# A nanobody against an NYN domain protein

The starting design is a nanobody docked on an NYN domain-containing protein from the Microgenomates group. Every structure and every effect on binding here is predicted by computer, not measured.

Target: MSSSQSPTTYLFVDGSNLYGSQYELFGPDKFLVFSRYVQELELALKTTFVKIYFYASYSPTPSRPTDKQKRYLRNEQYFYRSVIDTPRTIFFKGYRSLTSGKEKEVDVALAADIVDFAHRRKFSHMVLHSGDADFMAALEKVRKLKLPVSVVCMENNVMYRSIIHYPTTIITLDEHKLKINSRGIKNRPIIHSTESTTFIFFI

Starting nanobody: QVQLVESGGGLVQAGGSLRLSCAASGSISSNAVWGWYRQAPGKQRELVAAIYSSGDTNYADSVKGRFTLSRDNAKNTVYLQMNSLKPEDTAVYYCNVVDDDQYWGQGTQVTVSS

Predicted complex (target, then binder):
């Protein structure tokens, strides 16, 4: 009832999963421009995200990084900068407590926010970008509240268990090099249940 | 604080055209996304068209090539030019702005008779 009158779609991004996946596919010299990624998802899902919650930690800088580590860290900085520069986006950054020596787990924060926002009815539809099936428990809680859930994955990191239960979009690349600027992902169809509706892939 | 006022809806015969307008009162960020949704009886509200701060546009497949979204920043207004209208386009059309928050207009009825 309420969703049909004022749709409110939230995007939750498992930032480490997305970054690691895109780095494996086309790093170290290329990265997704996050605002273009968002626009392509909005096109495929036929909605505009009201809020985008991005969860990640910056990788620690070694005291004597190898050239490979330097390239990884530089690529990460560029990609995360594109996230910060994207409108509607809230970046939840992991941190390390100097007094306790413990680090906050961004995955716990992501799962907790999903469930909290669902109970508070902050959204009428949620989209999760992650290939990590550890989030299935949080998604099931949202489903039990009768709130639609969609999943997005990169082709090299698919949450296969989601396909049975949720509309799942798999972002694919047809070449070894991605057109990283505004044309890379723009020129590729986002693959999902062949339609933009809530249909589920059957395997 | 922000109010969106739609205009330009009405009754039109199939094959005809309408131009919807949405004017905002109040302050809208230059980073905002402006768009139109529609809701037909018994159906969910769906995105029709969006225009981003970059100037990029987004159209539902069902309206591509027939509808054109444009923005006049000086007038704080967006326009939806709807050509080659079909009975399937009959719906309440809602202006939408996403900024730090989300804003909706009151809706304007578009009815396309066969």
């Amino acid at each position: 009832m309420s969703s049909s009158q004022s749709p409110t779609t939230y995007l939750f991004v498992d930032g480490s999963n997305l970054y690691g996946s895109q780095y494996e596919l086309f790093g170290p010299d290329k990265f997704l421009v996050f605002s273009r990624y968002v626009q392509e998802l909005e096109l495929a899902l036929k909605t505009t995200f009201v809020k985008i919650y991005f969860y990640a930690s910056y990788s620690p800088t070694p005291s004597r990084p190898t050239d490979k580590q330097k390239r990884y860290l530089r690529n990460e900085q560029y990609f995360y900068r594109s996230v910060i520069d994207t409108p509607r986006t809230i970046f939840f950054k992991g941190y390390r407590s100097l007094t306790s020596g413990k680090e906050k787990e961004v995955d716990v924060a992501l799962a907790a926010d999903i469930v909290d926002f669902a109970h508070r009815r902050k959204f009428s539809h949620m989209v999760l970008h992650s290939g990590d099936a550890d989030f299935m428990a949080a998604l099931e809680k949202v489903r039990k509240l009768k709130l639609p859930v969609s999943v997005v994955c990169m082709e090299n990191n698919v949450m296969y268990r989601s396909i049975i239960h949720y509309p799942t979009t798999i972002i694919t690349l047809d070449e070894h090099k991605l057109k990283i600027n505004s044309r890379g992902i723009k020129n590729r169809p986002i693959i999902h249940s062949t339609e933009s509706t809530t249909f589920i892939f059957f395997i | 604080q922000v109010q969106l006022v739609e205009s330009g809806g009405g009754l039109v015969q199939a094959g005809g055209s309408l131009r919807l307008s949405c004017a905002a009162s109040g302050s809208i960020s230059s980073n905002a996304v402006w768009g139109w949704y529609r809701q037909a009886p018994g159906k969910q509200r769906e995105l029709v068209a969006a225009i981003y701060s970059s100037g990029d546009t987004n159209y539902a497949d069902s309206v591509k090539g027939r509808f054109t979204l444009s923005r006049d920043n000086a007038k704080n207004t967006v326009y939806l030019q709807m050509n080659s209208l079909k009975p399937e386009d009959t719906a309440v059309y809602y202006c939408n702005v996403v900024d730090d928050d989300q804003y909706w207009g009151q809706g304007t009825q578009v009815t396309v008779s066969s």

Numbering runs sequentially along each chain, without an antibody scheme. The nanobody's CDR2 loop meets a target helix bearing Arg36, Gln39, Glu42 and Leu43. Its framework lies against the target's Pro7 and the loop from Lys46 to Val50, while CDR1 and CDR3 reach the target's Pro87 and Arg88, respectively.

Each trial replaces nanobody residues in the working design, the best so far. The contact partners named are the target's.

## CDR2 and the edge of CDR3

Q: Ser53 has no steady partner, Asp56 forms a salt bridge with the target's Arg36, and Asp100's backbone hydrogen-bonds to Lys51. What does Ser53Gly + Asp56Asn + Asp100Glu do?

A: It scores above the start and becomes the working design. Asn56 hydrogen-bonds to the target's Gln39, Glu100 only grazes Lys51, and Gly53 still lacks a partner. The nanobody's Glu46 gains a salt bridge to the target's Lys46, and its Tyr37 settles against Thr47. Better framework seating may explain the gain, though no single replacement can be credited.

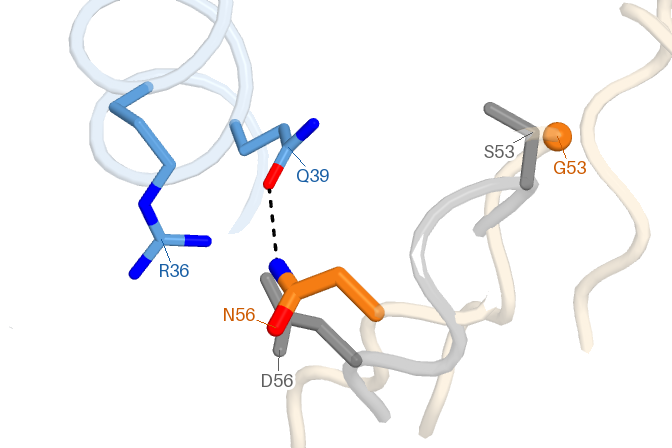
Asp56Asn and Ser53Gly near the target's Arg36 and Gln39, with old side chains gray, new ones orange and target residues blue. These views use one predicted model apiece and draw its polar contacts as dashes; the discussion ignores those that don't recur across predictions.

## Across the three binding loops

Q: Tyr52 rests on the target's Gln39 and hydrogen-bonds to Glu42, and Asn96 bonds to Thr48. Gln102 bonds to Thr8 and Pro7's backbone while leaning on Val50. How does Tyr52Gln + Asn96Gly + Gln102His fare?

A: It scores far below the working design, with no reliable docking. Disturbing three hydrogen-bonding positions together may be too much.

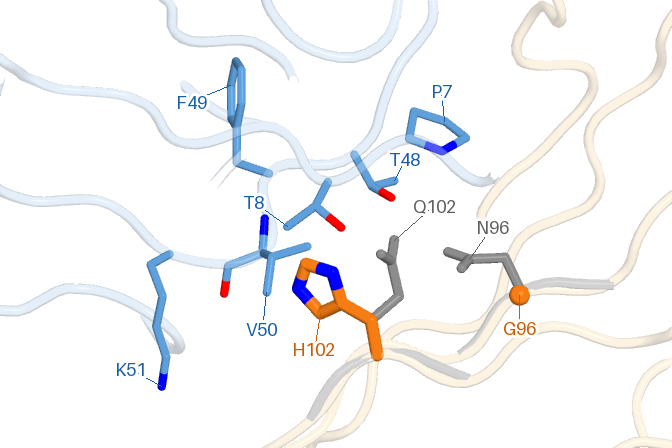
Gln102His and Asn96Gly near the target's Pro7, Thr8, Thr48 and Val50.

Q: Val33 and Val98 touch the target's Arg88, Val98 also meets Val50, and Glu100 grazes Lys51. What about Val33Ser + Val98Pro + Glu100Leu?

A: The calculation strongly disfavors it and cannot place the nanobody with confidence. Serine gives up nonpolar surface, and proline may bend CDR3.

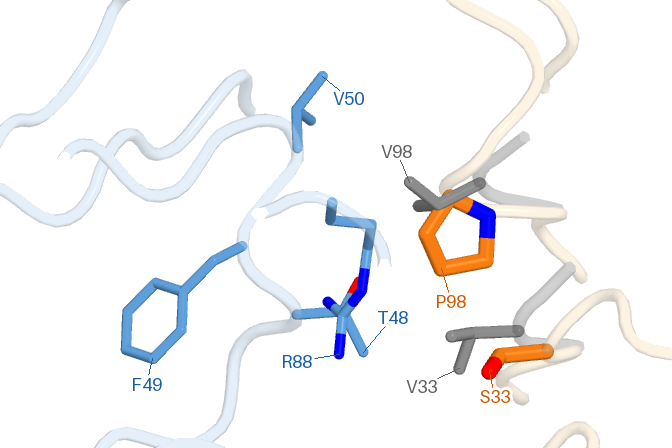
Val98Pro and Val33Ser near the target's Val50 and Arg88.

Q: With Tyr52 bonded to the target's Glu42 and Glu100 brushing Lys51, what comes of Tyr52Glu + Glu100Gln?

A: The pair is expected to hurt greatly, and the docking becomes uncertain. Position 52 is the likelier cause, since glutamate cannot normally donate a hydrogen bond and would repel Glu42.

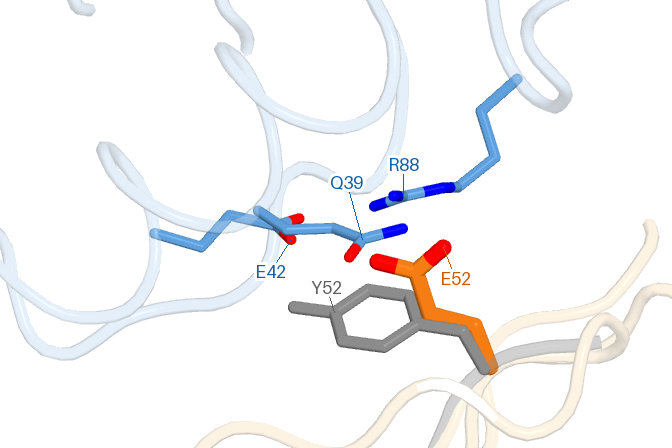
Tyr52Glu near the target's Gln39 and Glu42.

Q: Val33 touches the target's Arg88, Tyr52 meets Gln39 and Glu42, and Asn58 bonds to Gln39's backbone. How does Val33Ala + Tyr52Trp + Asn58Tyr compare?

A: It scores far lower, without a dependable binding position. Two enlarged side chains may crowd the helix, while alanine offers less packing surface.

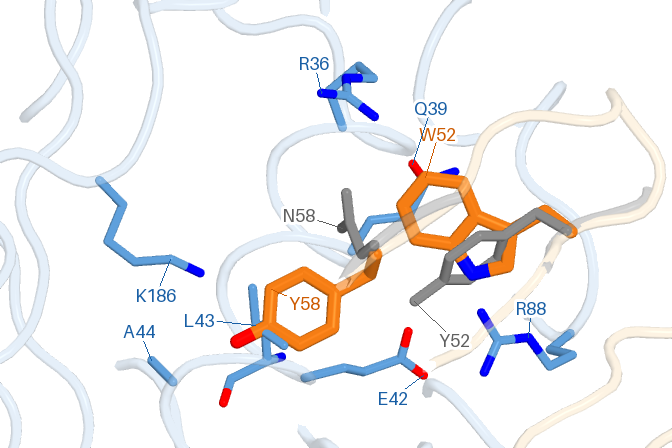
Tyr52Trp and Asn58Tyr near the target's Gln39, Glu42 and Leu43.

Q: Tyr59 skims the target's Leu43, and Gln102 contacts Pro7, Thr8 and Val50. What follows from Tyr59Arg + Gln102Asn?

A: The calculation favors it, making it the working design. Arg59 still only skims Leu43. The shorter Asn102 keeps Pro7 and Val50 but loses Thr8, while the nanobody's Arg45 gains a hydrogen bond to the target's Ser6. This exchange does not clearly explain the gain.

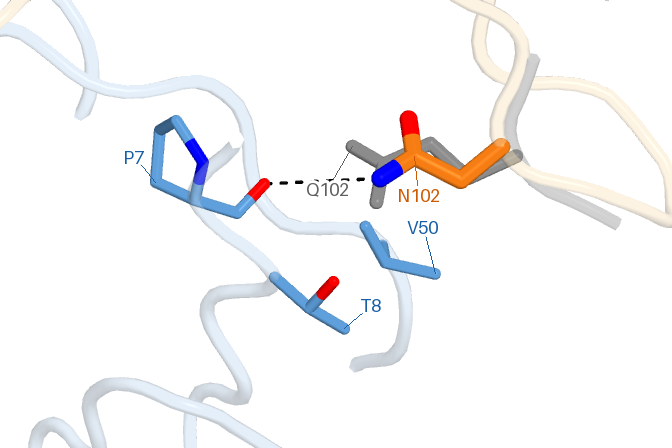
Gln102Asn near the target's Pro7, Thr8 and Val50.

## The face of the target helix

Q: Tyr52 bonds to the target's Glu42, and Asn56 to Gln39. What is the effect of Tyr52Phe + Asn56Asp?

A: It is expected to hurt badly, leaving no credible docking. Aspartate was accommodated at 56 in the start, so suspicion falls on the lost tyrosine hydroxyl, the donor to Glu42.

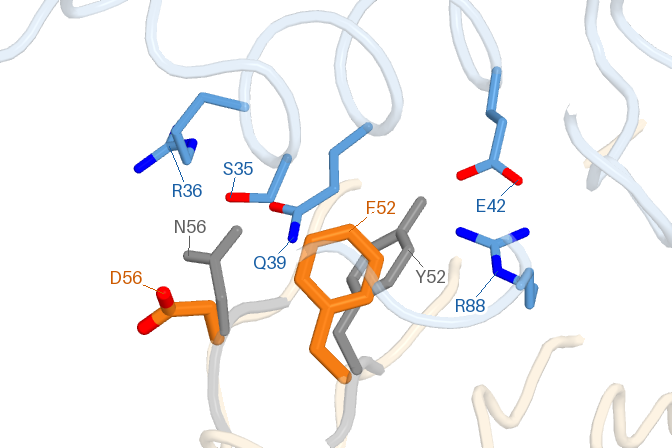
Tyr52Phe and Asn56Asp near the target's Arg36, Gln39 and Glu42.

Q: Tyr52 and Asn56 bond to the target's Glu42 and Gln39, and Asn58 now rests on Leu43. Where does Tyr52Phe + Asn56Phe + Asn58Phe land?

A: It scores far below the working design, with its placement unresolved. Phenylalanine side chains cannot make those hydrogen bonds, which probably suits this largely polar face poorly.

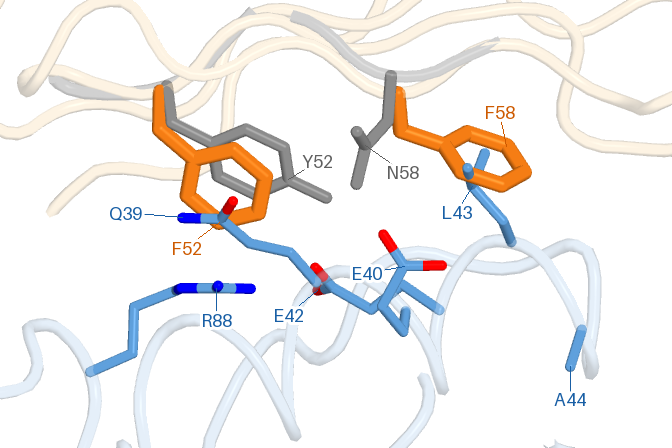
Tyr52Phe and Asn58Phe near the target's Gln39, Glu42 and Leu43.

Q: The same three residues face the target's Glu42, Gln39 and Leu43. What about Tyr52His + Asn56Gln + Asn58Arg?

A: This is heavily disfavored by the calculation, and no trustworthy complex emerges. All three can donate hydrogen bonds, so reach and shape probably matter as well as polarity.

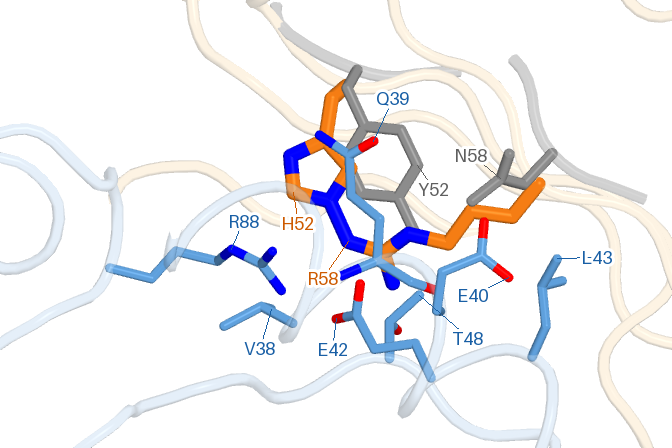
Tyr52His and Asn58Arg near the target's Gln39, Glu42 and Leu43.

## The helix and the surrounding loops

Q: Asn58 rests on the target's Leu43, while Asn102 bonds to Pro7's backbone and touches Val50. How does Asn58Tyr + Asn102Ala do?

A: It scores far lower and loses its reliable docking, even with Tyr52 intact. Bulk at 58, the missing amide at 102, or both could be responsible.

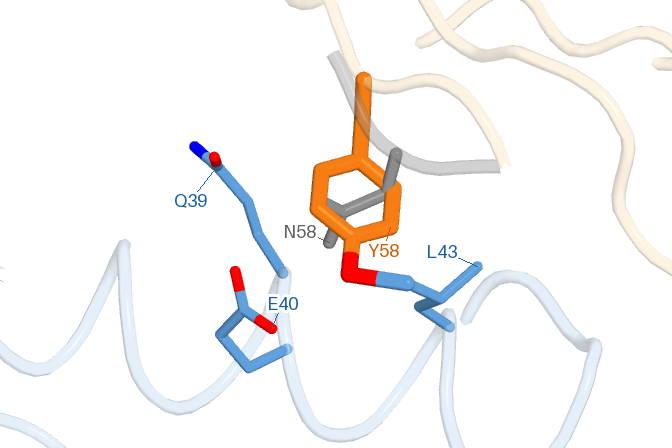
Asn58Tyr near the target's Gln39, Glu40 and Leu43.

Q: Asn31 lies against the target's Pro87, Tyr52 bonds to Glu42, and Asn56 to Gln39. What does Asn31Leu + Tyr52Arg + Asn56Phe bring?

A: A large penalty is expected, with no settled placement. Arginine could pair with Glu42 in principle, but may not reproduce the ring's fit, and Phe56 gives up a hydrogen bond.

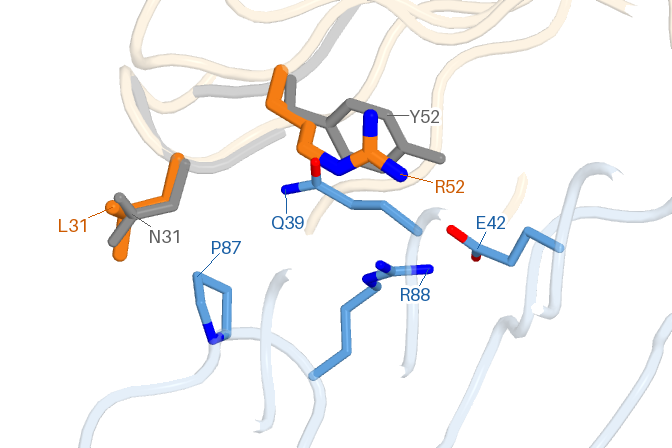
Tyr52Arg and Asn31Leu near the target's Glu42, Pro87 and Arg88.

Q: Tyr52 bonds to the target's Glu42, and Asn96 to Thr48. What happens with Tyr52Ser + Asn96Ser?

A: The calculation strongly disfavors the pair, and the docking is doubtful. Serine has a hydroxyl but probably lacks the reach to stand in for tyrosine, and may also fall short of Thr48.

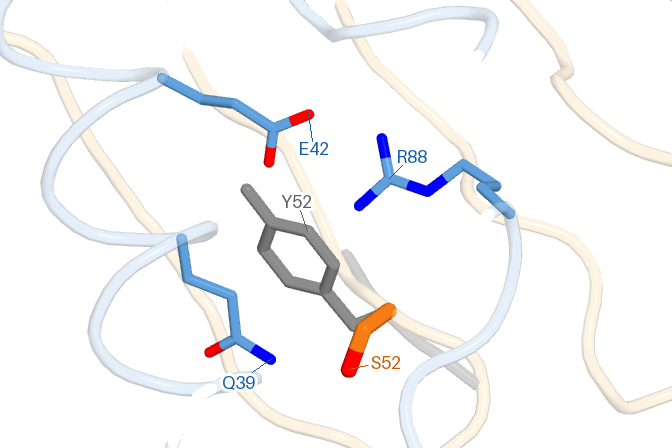
Tyr52Ser near the target's Gln39 and Glu42.

Q: Asn31 touches the target's Pro87, Tyr52 meets Gln39 and Glu42, and Arg59 skims Leu43. How about Asn31Ser + Tyr52Lys + Arg59Asp?

A: It scores far below the working design, without a convincing complex. As with arginine, positive charge at 52 may be a poor substitute for a rigid ring, though the other replacements could contribute.

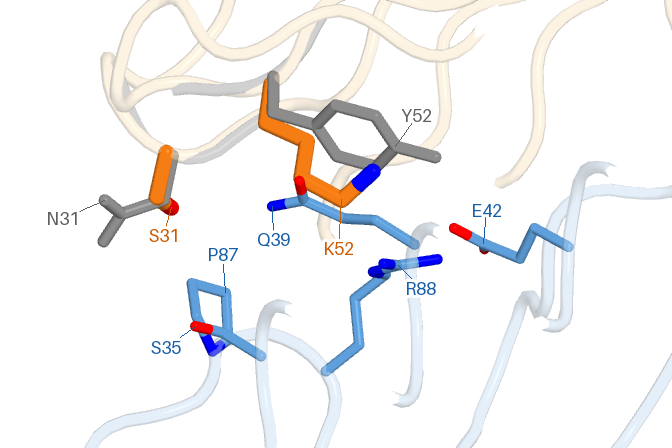
Tyr52Lys and Asn31Ser near the target's Gln39, Glu42 and Pro87.

## CDR2 and the base of CDR3

Q: Tyr52, Asn96 and Asn102 bond to the target's Glu42, Thr48 and Pro7 backbone, respectively. What comes of Tyr52Phe + Asn96Leu + Asn102Leu?

A: It is expected to hurt severely, and the placement becomes unreliable. Sizes stay similar but three hydrogen-bonding groups vanish, suggesting that shape alone is insufficient.

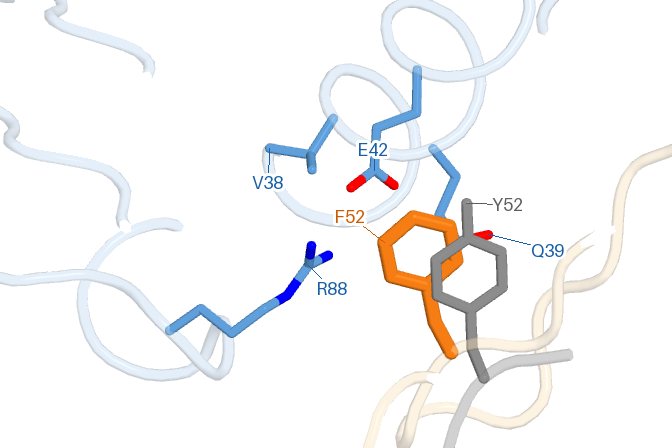
Tyr52Phe near the target's Val38, Gln39 and Glu42.

Q: Tyr52 bonds to the target's Glu42, and Asn102 to Pro7's backbone. How does Tyr52Phe + Asn102Leu fare?

A: This too scores far lower, with no dependable docking. Keeping Asn96 is not enough, so at least one of the two lost polar groups probably matters.

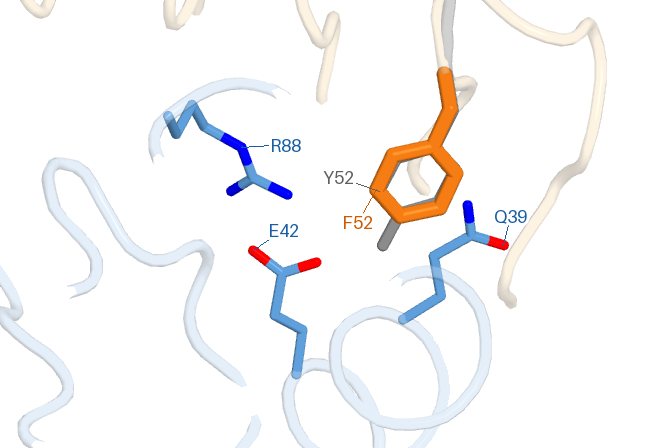
Tyr52Phe near the target's Gln39, Glu42 and Arg88.

Q: Asn58 rests on the target's Leu43, and Asn102 contacts Pro7 and Val50. What does Asn58Gly + Asn102Gln do?

A: It scores above the working design and takes its place. Gly58 hardly meets Leu43, while Gln102 keeps Pro7 and Val50 and regains the bond to Thr8. That bond may help, as may extra room at 58. Since Asn102 also appeared in a favored pair, neither amide is shown to be superior.

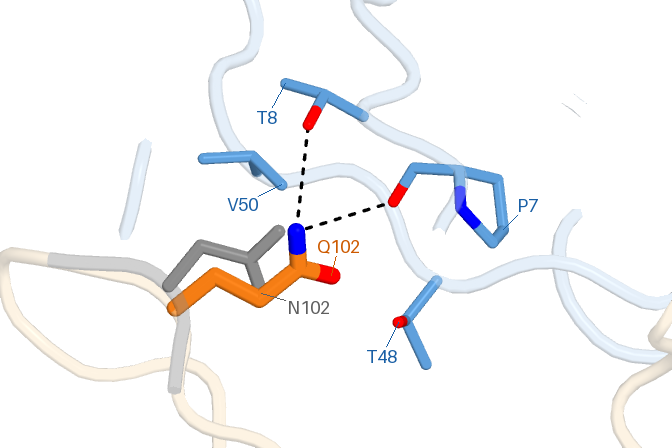
Asn102Gln near the target's Pro7, Thr8 and Val50.

## The whole interface

The overall best design carries Ser53Gly + Asp56Asn + Asn58Gly + Tyr59Arg + Asp100Glu. It scores far above the start, and its predicted interface is confident.

Final nanobody: QVQLVESGGGLVQAGGSLRLSCAASGSISSNAVWGWYRQAPGKQRELVAAIYGSGNTGRADSVKGRFTLSRDNAKNTVYLQMNSLKPEDTAVYYCNVVDEDQYWGQGTQVTVSS

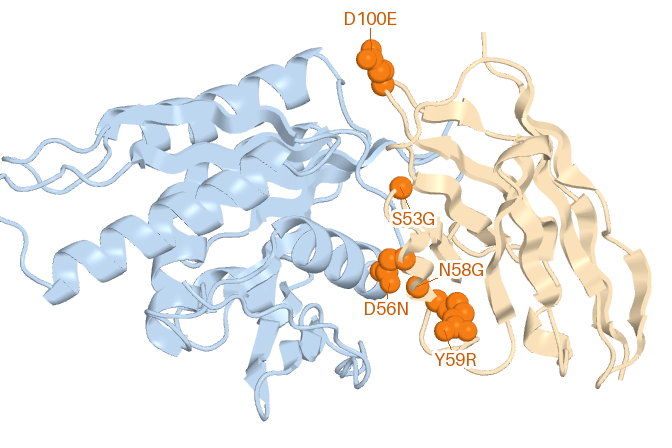
The final complex, with the target pale blue, the nanobody pale orange and side chains that differ from the start as orange spheres.

The predictions favor a nanobody with tyrosine at 52, its ring on the target's Gln39 and its hydroxyl bonded to Glu42. Every variant lacking it scores far lower, although it is never replaced alone. The favored designs also carry amides at 56 for the target's Gln39, at 96 for Thr48, and at 102 for Pro7's backbone, with glutamine there also reaching Thr8.

Packing comes from the nanobody's Val33 and Val98 against the target's Arg88, from Val98 against Val50, and from Asn31 against Pro87. In the framework, Tyr37, Glu46 and Leu47 hold the target's Lys46 to Thr48, while Arg45 and Trp104 cover Gln5 to Pro7. These framework residues are untested by replacement.

The calculations disfavor combinations that put bulky side chains at 58, proline at 98, or nonpolar groups in place of the hydrogen-bonding residues.